# Side chains at the interface of a minibinder and an oxidoreductase

The target is an LLM class flavin-dependent oxidoreductase.

Target sequence: MPEAIGSRRNVVFHPDRLSFGIVLPAQKRTLTDVRFDDQLGVAVQADVLGFDALWVRDVPLNSESYPDPIGHADPWVFLGALAASTSRIALATGAIVLPLRHPLHIAKAALSMASLSKGRFILGLGSGDRPTEYSVFGKDIENRKTLFQSHWERLAAALSPDQQIIDDDGRPREEFAIRPHLQQASVPMVAVGSSSQSLEWIARHATAWMTYYRPLSVQKDRLGLWHNAQTKVATDFRGFGQSMVLDLLDKSDAPYEEVNLGGRTGRRGLIETLSAMREAGIHHVAFNLIAQGRPPGDVMEELAADILPAMR

Starting binder sequence: DDDDDDDDDADREENEDRIDELKLQLAIYYQMLGALSSSSSSSSDSSESEEERERIRKNINSLLSLIEELKQ

Co-folded model of the target and the binder:
Amino acid sequence: MPEAIGSRRNVVFHPDRLSFGIVLPAQKRTLTDVRFDDQLGVAVQADVLGFDALWVRDVPLNSESYPDPIGHADPWVFLGALAASTSRIALATGAIVLPLRHPLHIAKAALSMASLSKGRFILGLGSGDRPTEYSVFGKDIENRKTLFQSHWERLAAALSPDQQIIDDDGRPREEFAIRPHLQQASVPMVAVGSSSQSLEWIARHATAWMTYYRPLSVQKDRLGLWHNAQTKVATDFRGFGQSMVLDLLDKSDAPYEEVNLGGRTGRRGLIETLSAMREAGIHHVAFNLIAQGRPPGDVMEELAADILPAMR
Amino acid sequence: DDDDDDDDDADREENEDRIDELKLQLAIYYQMLGALSSSSSSSSDSSESEEERERIRKNINSLLSLIEELKQ
């Protein structure tokens, strides 16, 4: 049985199953900052109900040129509280803006999260979509492709079994160490979006690729490109996941309707759609409840009671 | 030419992801605009509510402009 708690908790992307996550914040549509007490309650509920992962976002700044109606918290501070409040659920970033943060600071935080969460942390990395933030952080947006690669390589070395420190010039610095030590499996590094990298690069370096929802016929094309890239680099298993906006309706036989980045449906249509996704080779669906008309807690209860068991 | 094909695929995927993120933000702003319309029955809220709706419309227009730019 694949139910072994410790060994399964860290494997969100598994070739033989479709796992389910929740995107945070999962709050009502508001013009307000993340309410920590509220979102910790959502996280505890998701953990108890048996969801596989929580996905935390990194949105460094707000600007008039790139509006965002939610005041996001720092992902590392939020993750610390989540780790302390939950016991089984994986904790993931979707995604740390890798070019804008020093790779050794990310490595230190990731190792600390792996320790604090007892091996539940998944490091999702992206390049961000907010070009004006780059200059504010002293970076050139035109360098985001190369910054992503160089930061990834320094980060991967620091998170490797040797926990090796590499400086800005690419030189090993054996007189330095980074703590805490990894006690178990490495921290999975997941690519979120493409970050201007080829799919071959992603398949070579990341354990999984996390994408946005597409209608399944379109997503099958993306899966085909993903599998083709994997054959070029002769890799072991690489996961494929998606975030999916969900508007789960009370009427169980309400038909599945495509909406922006997701679906609006009753429970029966959702089960059929998720089954088709599993058959197509999707390994993870992170539900985004931001467009949900019902309270997020009620939706999670229905998912856990009626949808998740049907997908086993 | 040969390197351009791989970079073009990656850039298209990234632009599609960026457009999708903007569409998610746009949908949230439209929902917020609808919520203000349904809750703005009080006369004491009329000028403040209209200022907030105008800010939301400005944000919607900014997002629409970004989406059009990325489609080029």

All structures and binding effects here come from computation, not measurement.

## The acidic face of helix 1

We begin with p.Glu14Asn, p.Asp17Tyr and p.Asp20Leu. The binder's Glu14 pairs with target Arg144, Asp17 with target Arg214 and Arg222, and Asp20 with Arg214. With these swaps in place, the binder is predicted to underperform the parent sequence, our best design so far. It cannot be placed reliably, perhaps because three acids facing arginines disappear together.

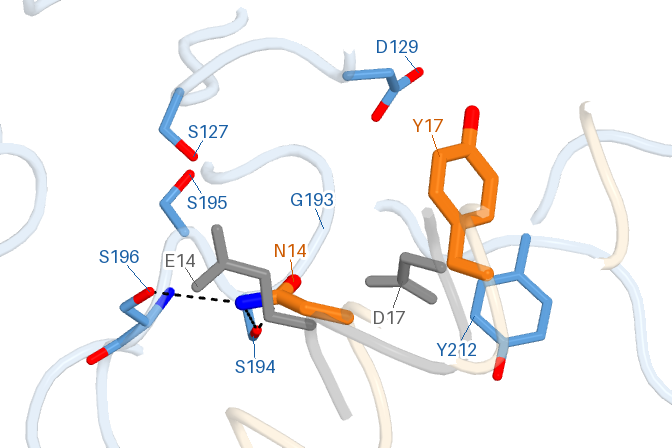
The p.Asp17Tyr and p.Glu14Asn swaps near target Ser194 and Tyr212, with old side chains gray, new ones orange and target residues blue. These views use one predicted model apiece and draw its polar contacts as dashes; the description keeps to bonds found in a majority of the models.

Next come p.Glu14Lys, p.Tyr29Glu and p.Leu66Tyr. Besides Glu14's bridge, these affect Tyr29, which covers the target's Pro67–Asp68–Pro69 loop, and Leu66, which meets target Tyr66. By the model's reckoning, this mutant binds about as well as the parent sequence. The new side chains contribute little contact, but the binder shifts and its Glu16 finds target Arg222, possibly compensating.

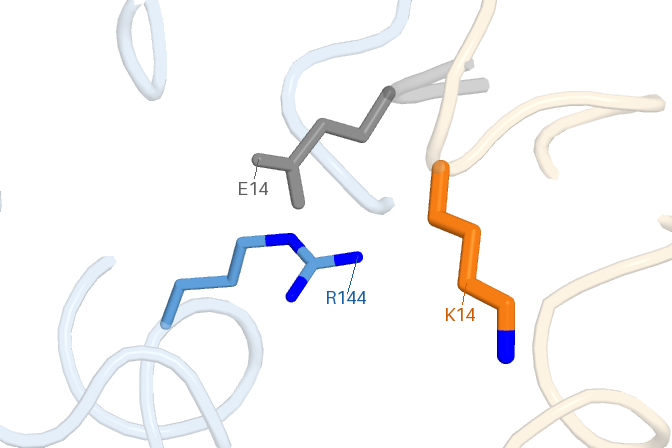
The p.Glu14Lys swap near target Arg144, with the old binder overlaid on the new pose.

In p.Asp17Asn with p.Leu63Phe, the original residues touch target Tyr212, Arg214 and Arg222, and target Pro67, respectively. This pair pushes predicted binding sharply downward. No dependable pose emerges. Asparagine keeps aspartate's shape without its charge, suggesting that the bridges matter, although phenylalanine's bulk could also be responsible.

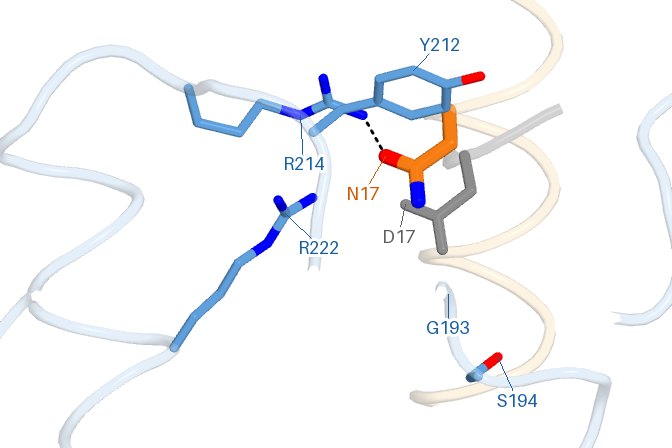
The p.Asp17Asn swap near target Tyr212, Arg214 and Arg222.

## Around the target's proline loop

Consider p.Tyr29Phe and p.Met32Gln. Tyr29 hydrogen-bonds to the backbone of target Asp68, while Met32 rests against target Leu31. I read the prediction as a gain for binding, and this mutant becomes the parent sequence. Phe29 loses the hydrogen bond but still covers the loop, while Gln32 meets target Thr30 and bonds to Pro69's backbone. Either change could explain the gain.

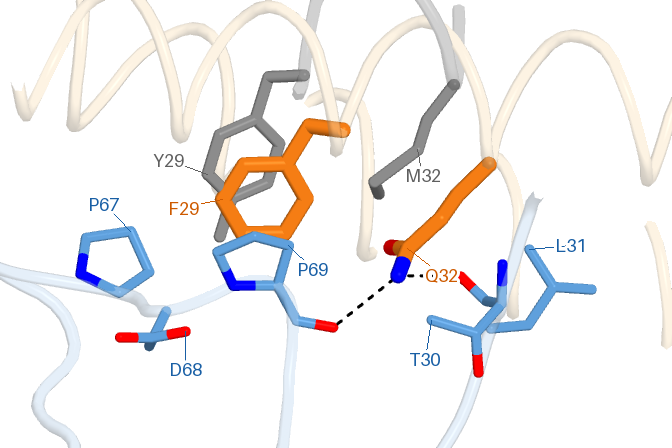
The p.Tyr29Phe and p.Met32Gln swaps beside target Thr30, Leu31 and Pro67–Pro69.

Now take p.Asp11Glu and p.Gln31Met. Asp11 grazes target Ser196, and Gln31 currently has no consistent partner. So, mutant versus parent sequence: the mutant is predicted to bind more weakly. Met31 reaches target Arg29, Glu11 makes no lasting contact, and the binder's Asp20 loses a backbone hydrogen bond with target Asn260. That loss may contribute.

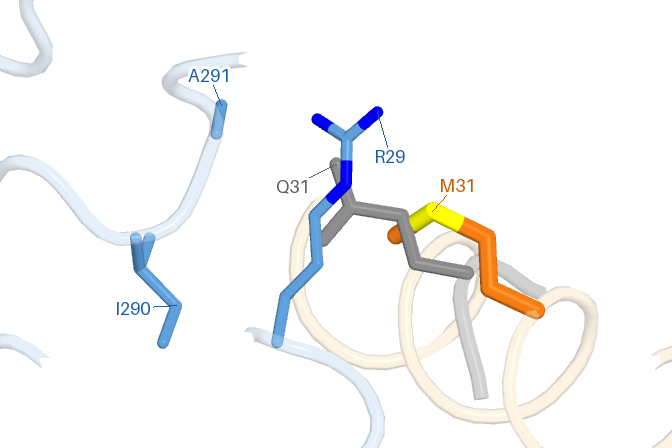
The p.Gln31Met swap near target Arg29, Ile290 and Ala291.

The swaps p.Asp20Tyr and p.Phe29Trp replace an acid touching target Arg214, Asn260 and Leu261, and the ring on the proline loop. In this mutant, the modelled bond with the target is weaker than in the parent sequence. Trp29 adds contact with target Leu31. Tyr20 leans against Arg214 but cannot form a salt bridge, and Asp17 loses its bridge to target Arg222. The lost pairings plausibly outweigh the added surface.

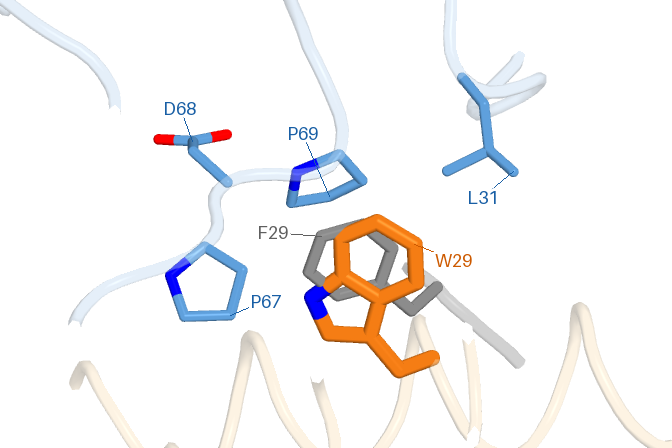
The p.Phe29Trp swap beside target Leu31 and Pro67–Pro69.

Here p.Asp11Glu returns with p.Glu52Arg. Asp11 only brushes target Ser196, and Glu52, on helix 2, holds nothing steadily. With both in place, the binder is expected to underperform the parent sequence. Neither newcomer finds a stable partner, so contacts leave this unexplained, though both Glu11 mutants fare worse.

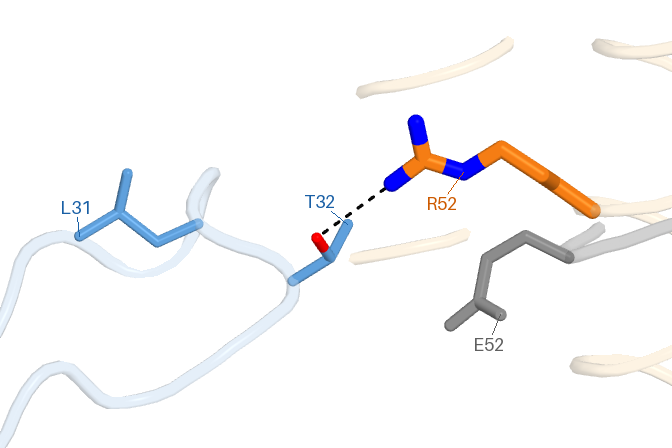
The p.Glu52Arg swap, with target Leu31 and Thr32.

## The N-terminal end and outlying contacts

We turn to p.Ala10Glu and p.Phe29Tyr. Ala10 skims target Ser194 and Gln197, and Phe29 lies on the proline loop. The model rates this mutant a weaker binder than the parent sequence. Yet Glu10 bridges to target Lys145, and Tyr29 regains its hydrogen bond. The binder's Glu21 now sits near target Asp68 and Asp129, so repulsion may offset these additions.

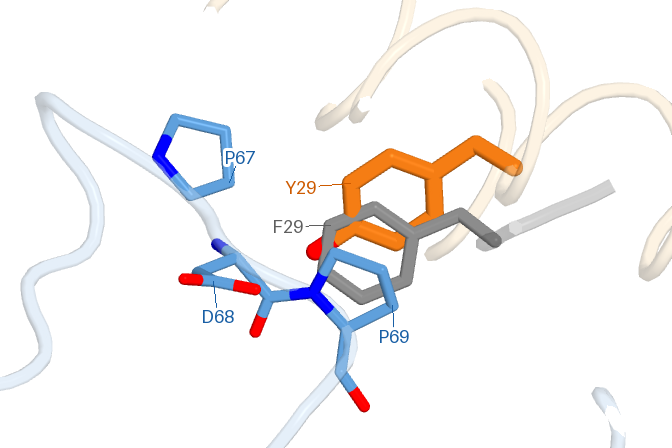
The p.Phe29Tyr swap beside target Pro67, Asp68 and Pro69.

The pair p.Ala10Ile and p.Asn59Arg changes the same lightly engaged alanine and an asparagine against target Pro67. Together they push predicted binding upward, and both are carried forward. Ile10 nestles among target Leu199, Trp209 and Leu225, Arg59 retains the Pro67 contact, and the binder's Asp3 pairs with target Lys232. Covering that hydrophobic patch is a likely benefit, though neither swap is tested alone.

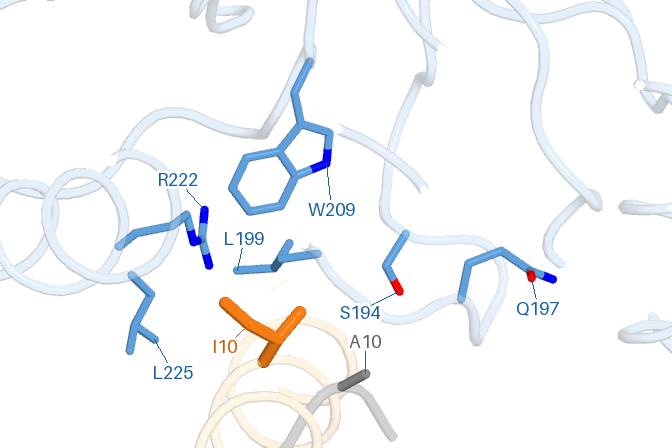
The p.Ala10Ile swap near target Leu199, Trp209 and Leu225.

Next are p.Asp3Asn and p.Asp7Leu. Asp3 lies between target Lys232 and Glu200, while Asp7 touches target Ser198 and bonds to Leu199's backbone. As I see it, the computed result is a non-event for binding. Both replacements make only glancing contact. Removing Asp3's charge ends an attraction and a repulsion, which may cancel.

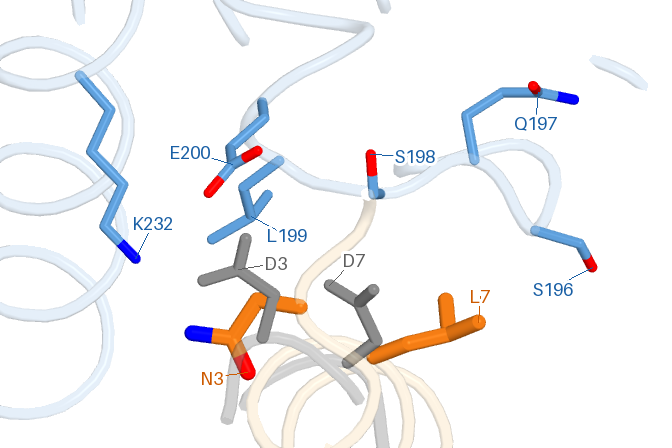
The p.Asp7Leu and p.Asp3Asn swaps near target Ser198, Glu200 and Lys232.

## The middle of helix 1 and its neighbours

Three swaps arrive together: p.Glu16Gln, p.Glu21Ala and p.Gln25Asp. Glu16 has a backbone hydrogen bond with target Arg214, Glu21 touches target Arg57 and Tyr212, and Gln25 meets target Pro69. Set against the parent sequence, this mutant is predicted to bind more tightly, and it takes over as parent. Gln16 just grazes Arg214, Ala21 keeps Tyr212 but loses the Arg57 bridge, and Asp25 keeps Pro69 while approaching target Asp68. These contacts do not explain the gain. Possibly alanine spares the cost of burying an acid near target acids.

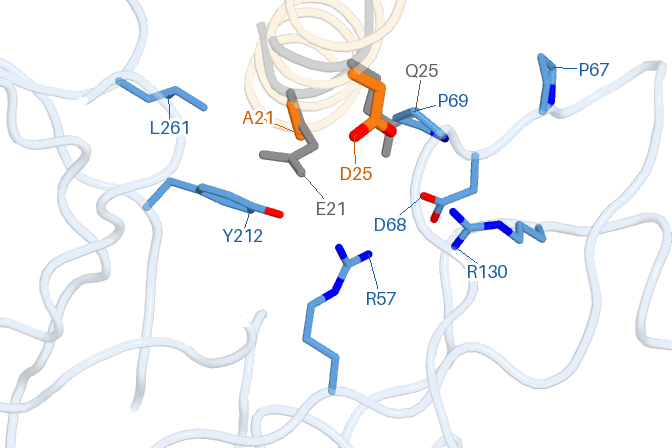
The p.Gln25Asp and p.Glu21Ala swaps near target Arg57, Asp68, Pro69 and Tyr212.

Back toward the N-terminus, p.Asp3Gly and p.Asp7Leu replace the acid between target Glu200 and Lys232 and the one against target Ser198. The computed bond with the target is about as strong as in the parent sequence. Both new residues touch only lightly, again suggesting that these two acids are dispensable.

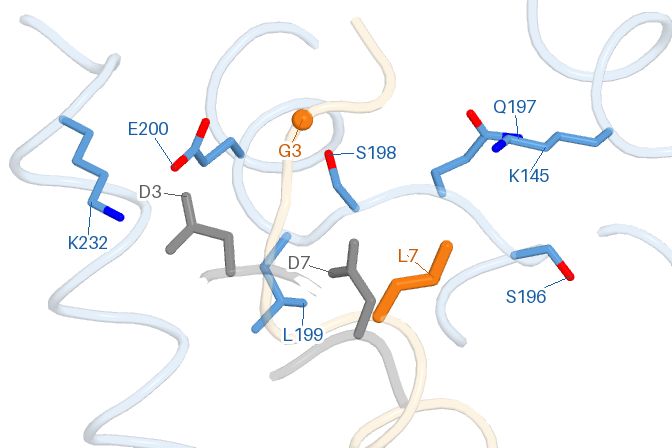
The p.Asp7Leu and p.Asp3Gly swaps near target Ser198, Glu200 and Lys232.

Now consider p.Glu14Ala, p.Leu22Arg and p.Gln31Val. Glu14 hydrogen-bonds to target Ser194, Leu22 meets target Tyr66, and Gln31 now rests against target Arg29. With these in place, the binder underperforms the parent sequence in the prediction. Ala14 loses the hydrogen bonds, Arg22 bridges to target Asp129 but nears Arg130, and Val31 meets target Ala291. The pose shifts and Asp3 and Asp6 lose their target contacts, which may add to the cost.

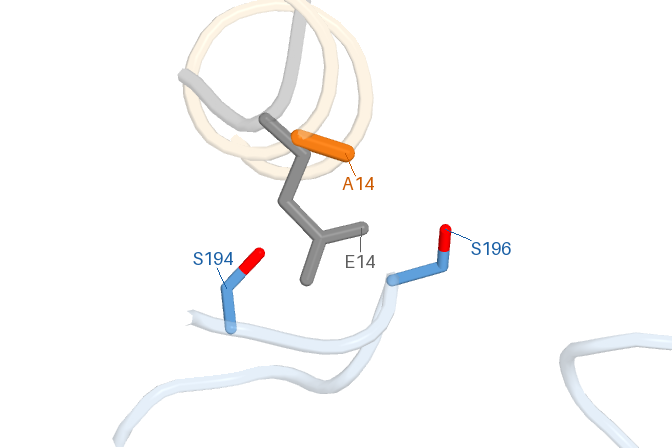
The p.Glu14Ala swap near target Ser194 and Ser196, with the old binder overlaid on the new pose.

## Around target Arg29 and Thr30

The next mutant combines p.Gln31Val and p.Leu66Asn, whose original residues contact target Arg29 and Tyr66, respectively. By the model's reckoning, it is a much weaker binder than the parent sequence. Val31 touches Arg29 and Ala291, while Asn66 leaves Tyr66 and only brushes target Ser65. The pose shifts again. Losing a hydrophobic contact may hurt, although Leu66 was replaced earlier without a net penalty.

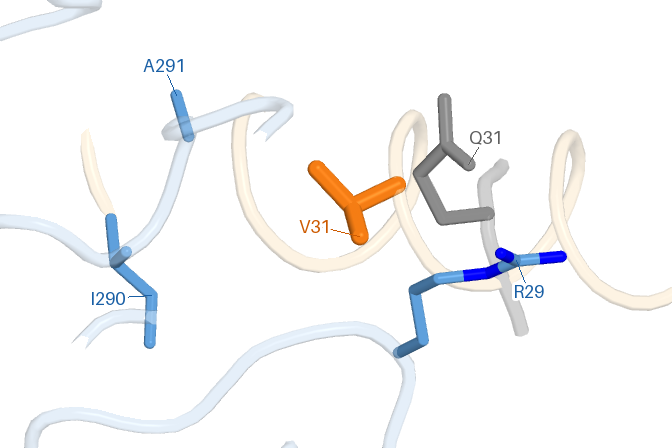
The p.Gln31Val swap near target Arg29, Ile290 and Ala291.

Take p.Arg18Gly, p.Ala27Ile and p.Gln31Val. Arg18 bridges to target Asp129, Ala27 has no regular partner, and Gln31 meets target Arg29. These swaps drive predicted binding steeply downward. Gly18 loses the bridge, Ile27 reaches target Val245, Asn260 and Ala291, Val31 keeps Arg29, and the binder moves. Glycine and β-branched residues suit helices relatively poorly, which may contribute. All three Val31 mutants shift and decline, but none isolates that swap.

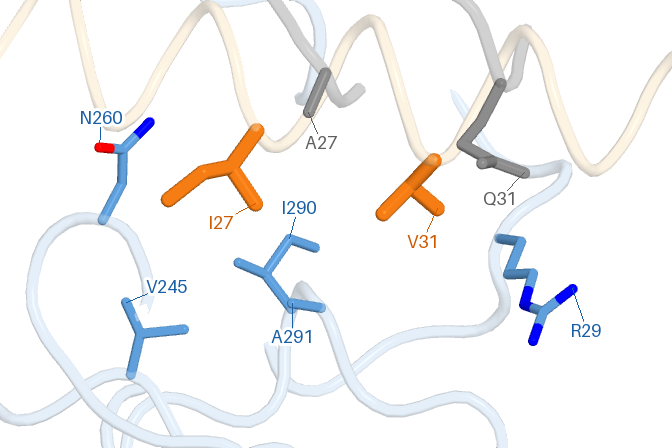
The p.Ala27Ile and p.Gln31Val swaps near target Arg29, Val245, Asn260 and Ala291.

In p.Glu13Arg with p.Gln32Asp, Glu13 starts out paired with target Arg222, and Gln32 with target Thr30 and Pro69's backbone. To my eye, the prediction shows essentially no change in binding. Arg13 bridges to target Asp221 instead, while the shorter Asp32 just skims target Arg29 and Thr30. Position 13 apparently accepts either charge because both have partners nearby.

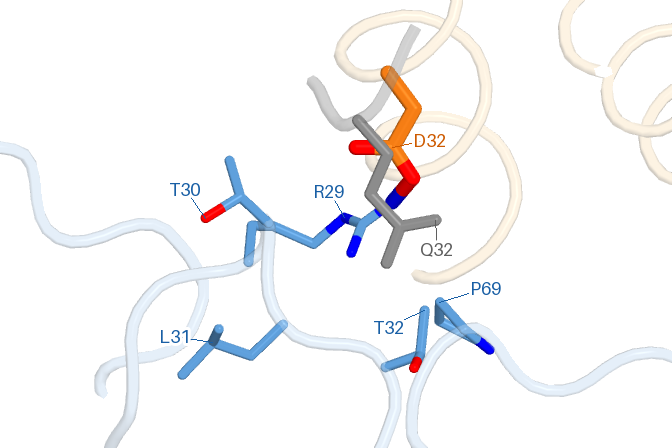
The p.Gln32Asp swap near target Arg29, Thr30 and Pro69.

## What the target asks of a binder

The best design carries p.Ala10Ile, p.Glu16Gln, p.Glu21Ala, p.Gln25Asp, p.Tyr29Phe, p.Met32Gln and p.Asn59Arg. It is predicted to bind far better than the starting design, with a confidently modelled interface.

Final binder sequence: DDDDDDDDDIDREENQDRIDALKLDLAIFYQQLGALSSSSSSSSDSSESEEERERIRKRINSLLSLIEELKQ

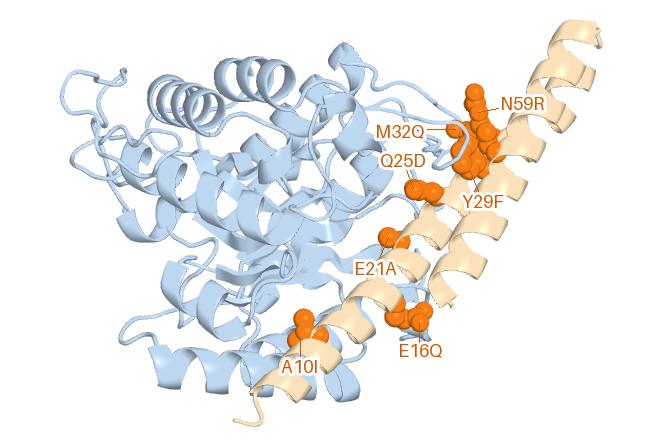
The final complex, with the target pale blue, the binder pale orange and side chains differing from the start as orange spheres.

The predictions favor acids at binder position 17, facing target Arg214 and Arg222, and position 20, facing Arg214. Hydrophobic side chains fill out the interface: Ile10 against target Leu199 and Leu225, a small Ala21 against Tyr212, Leu24 and Ile28 toward Leu261 and Ile290, Phe29 on the proline loop, and Leu22 and Leu66 beside target Tyr66. The binder's Glu14, Arg18 and Arg59 supply polar links to target Ser194, Asp129 and Glu64, respectively, while positions 3, 7 and 13 appear tolerant.

The predictions discourage removing the acids at 17 and 20, placing valine at 31 or glycine at 18, and introducing glutamate at 10 or 11. Because every mutant combines swaps, these preferences remain inferences.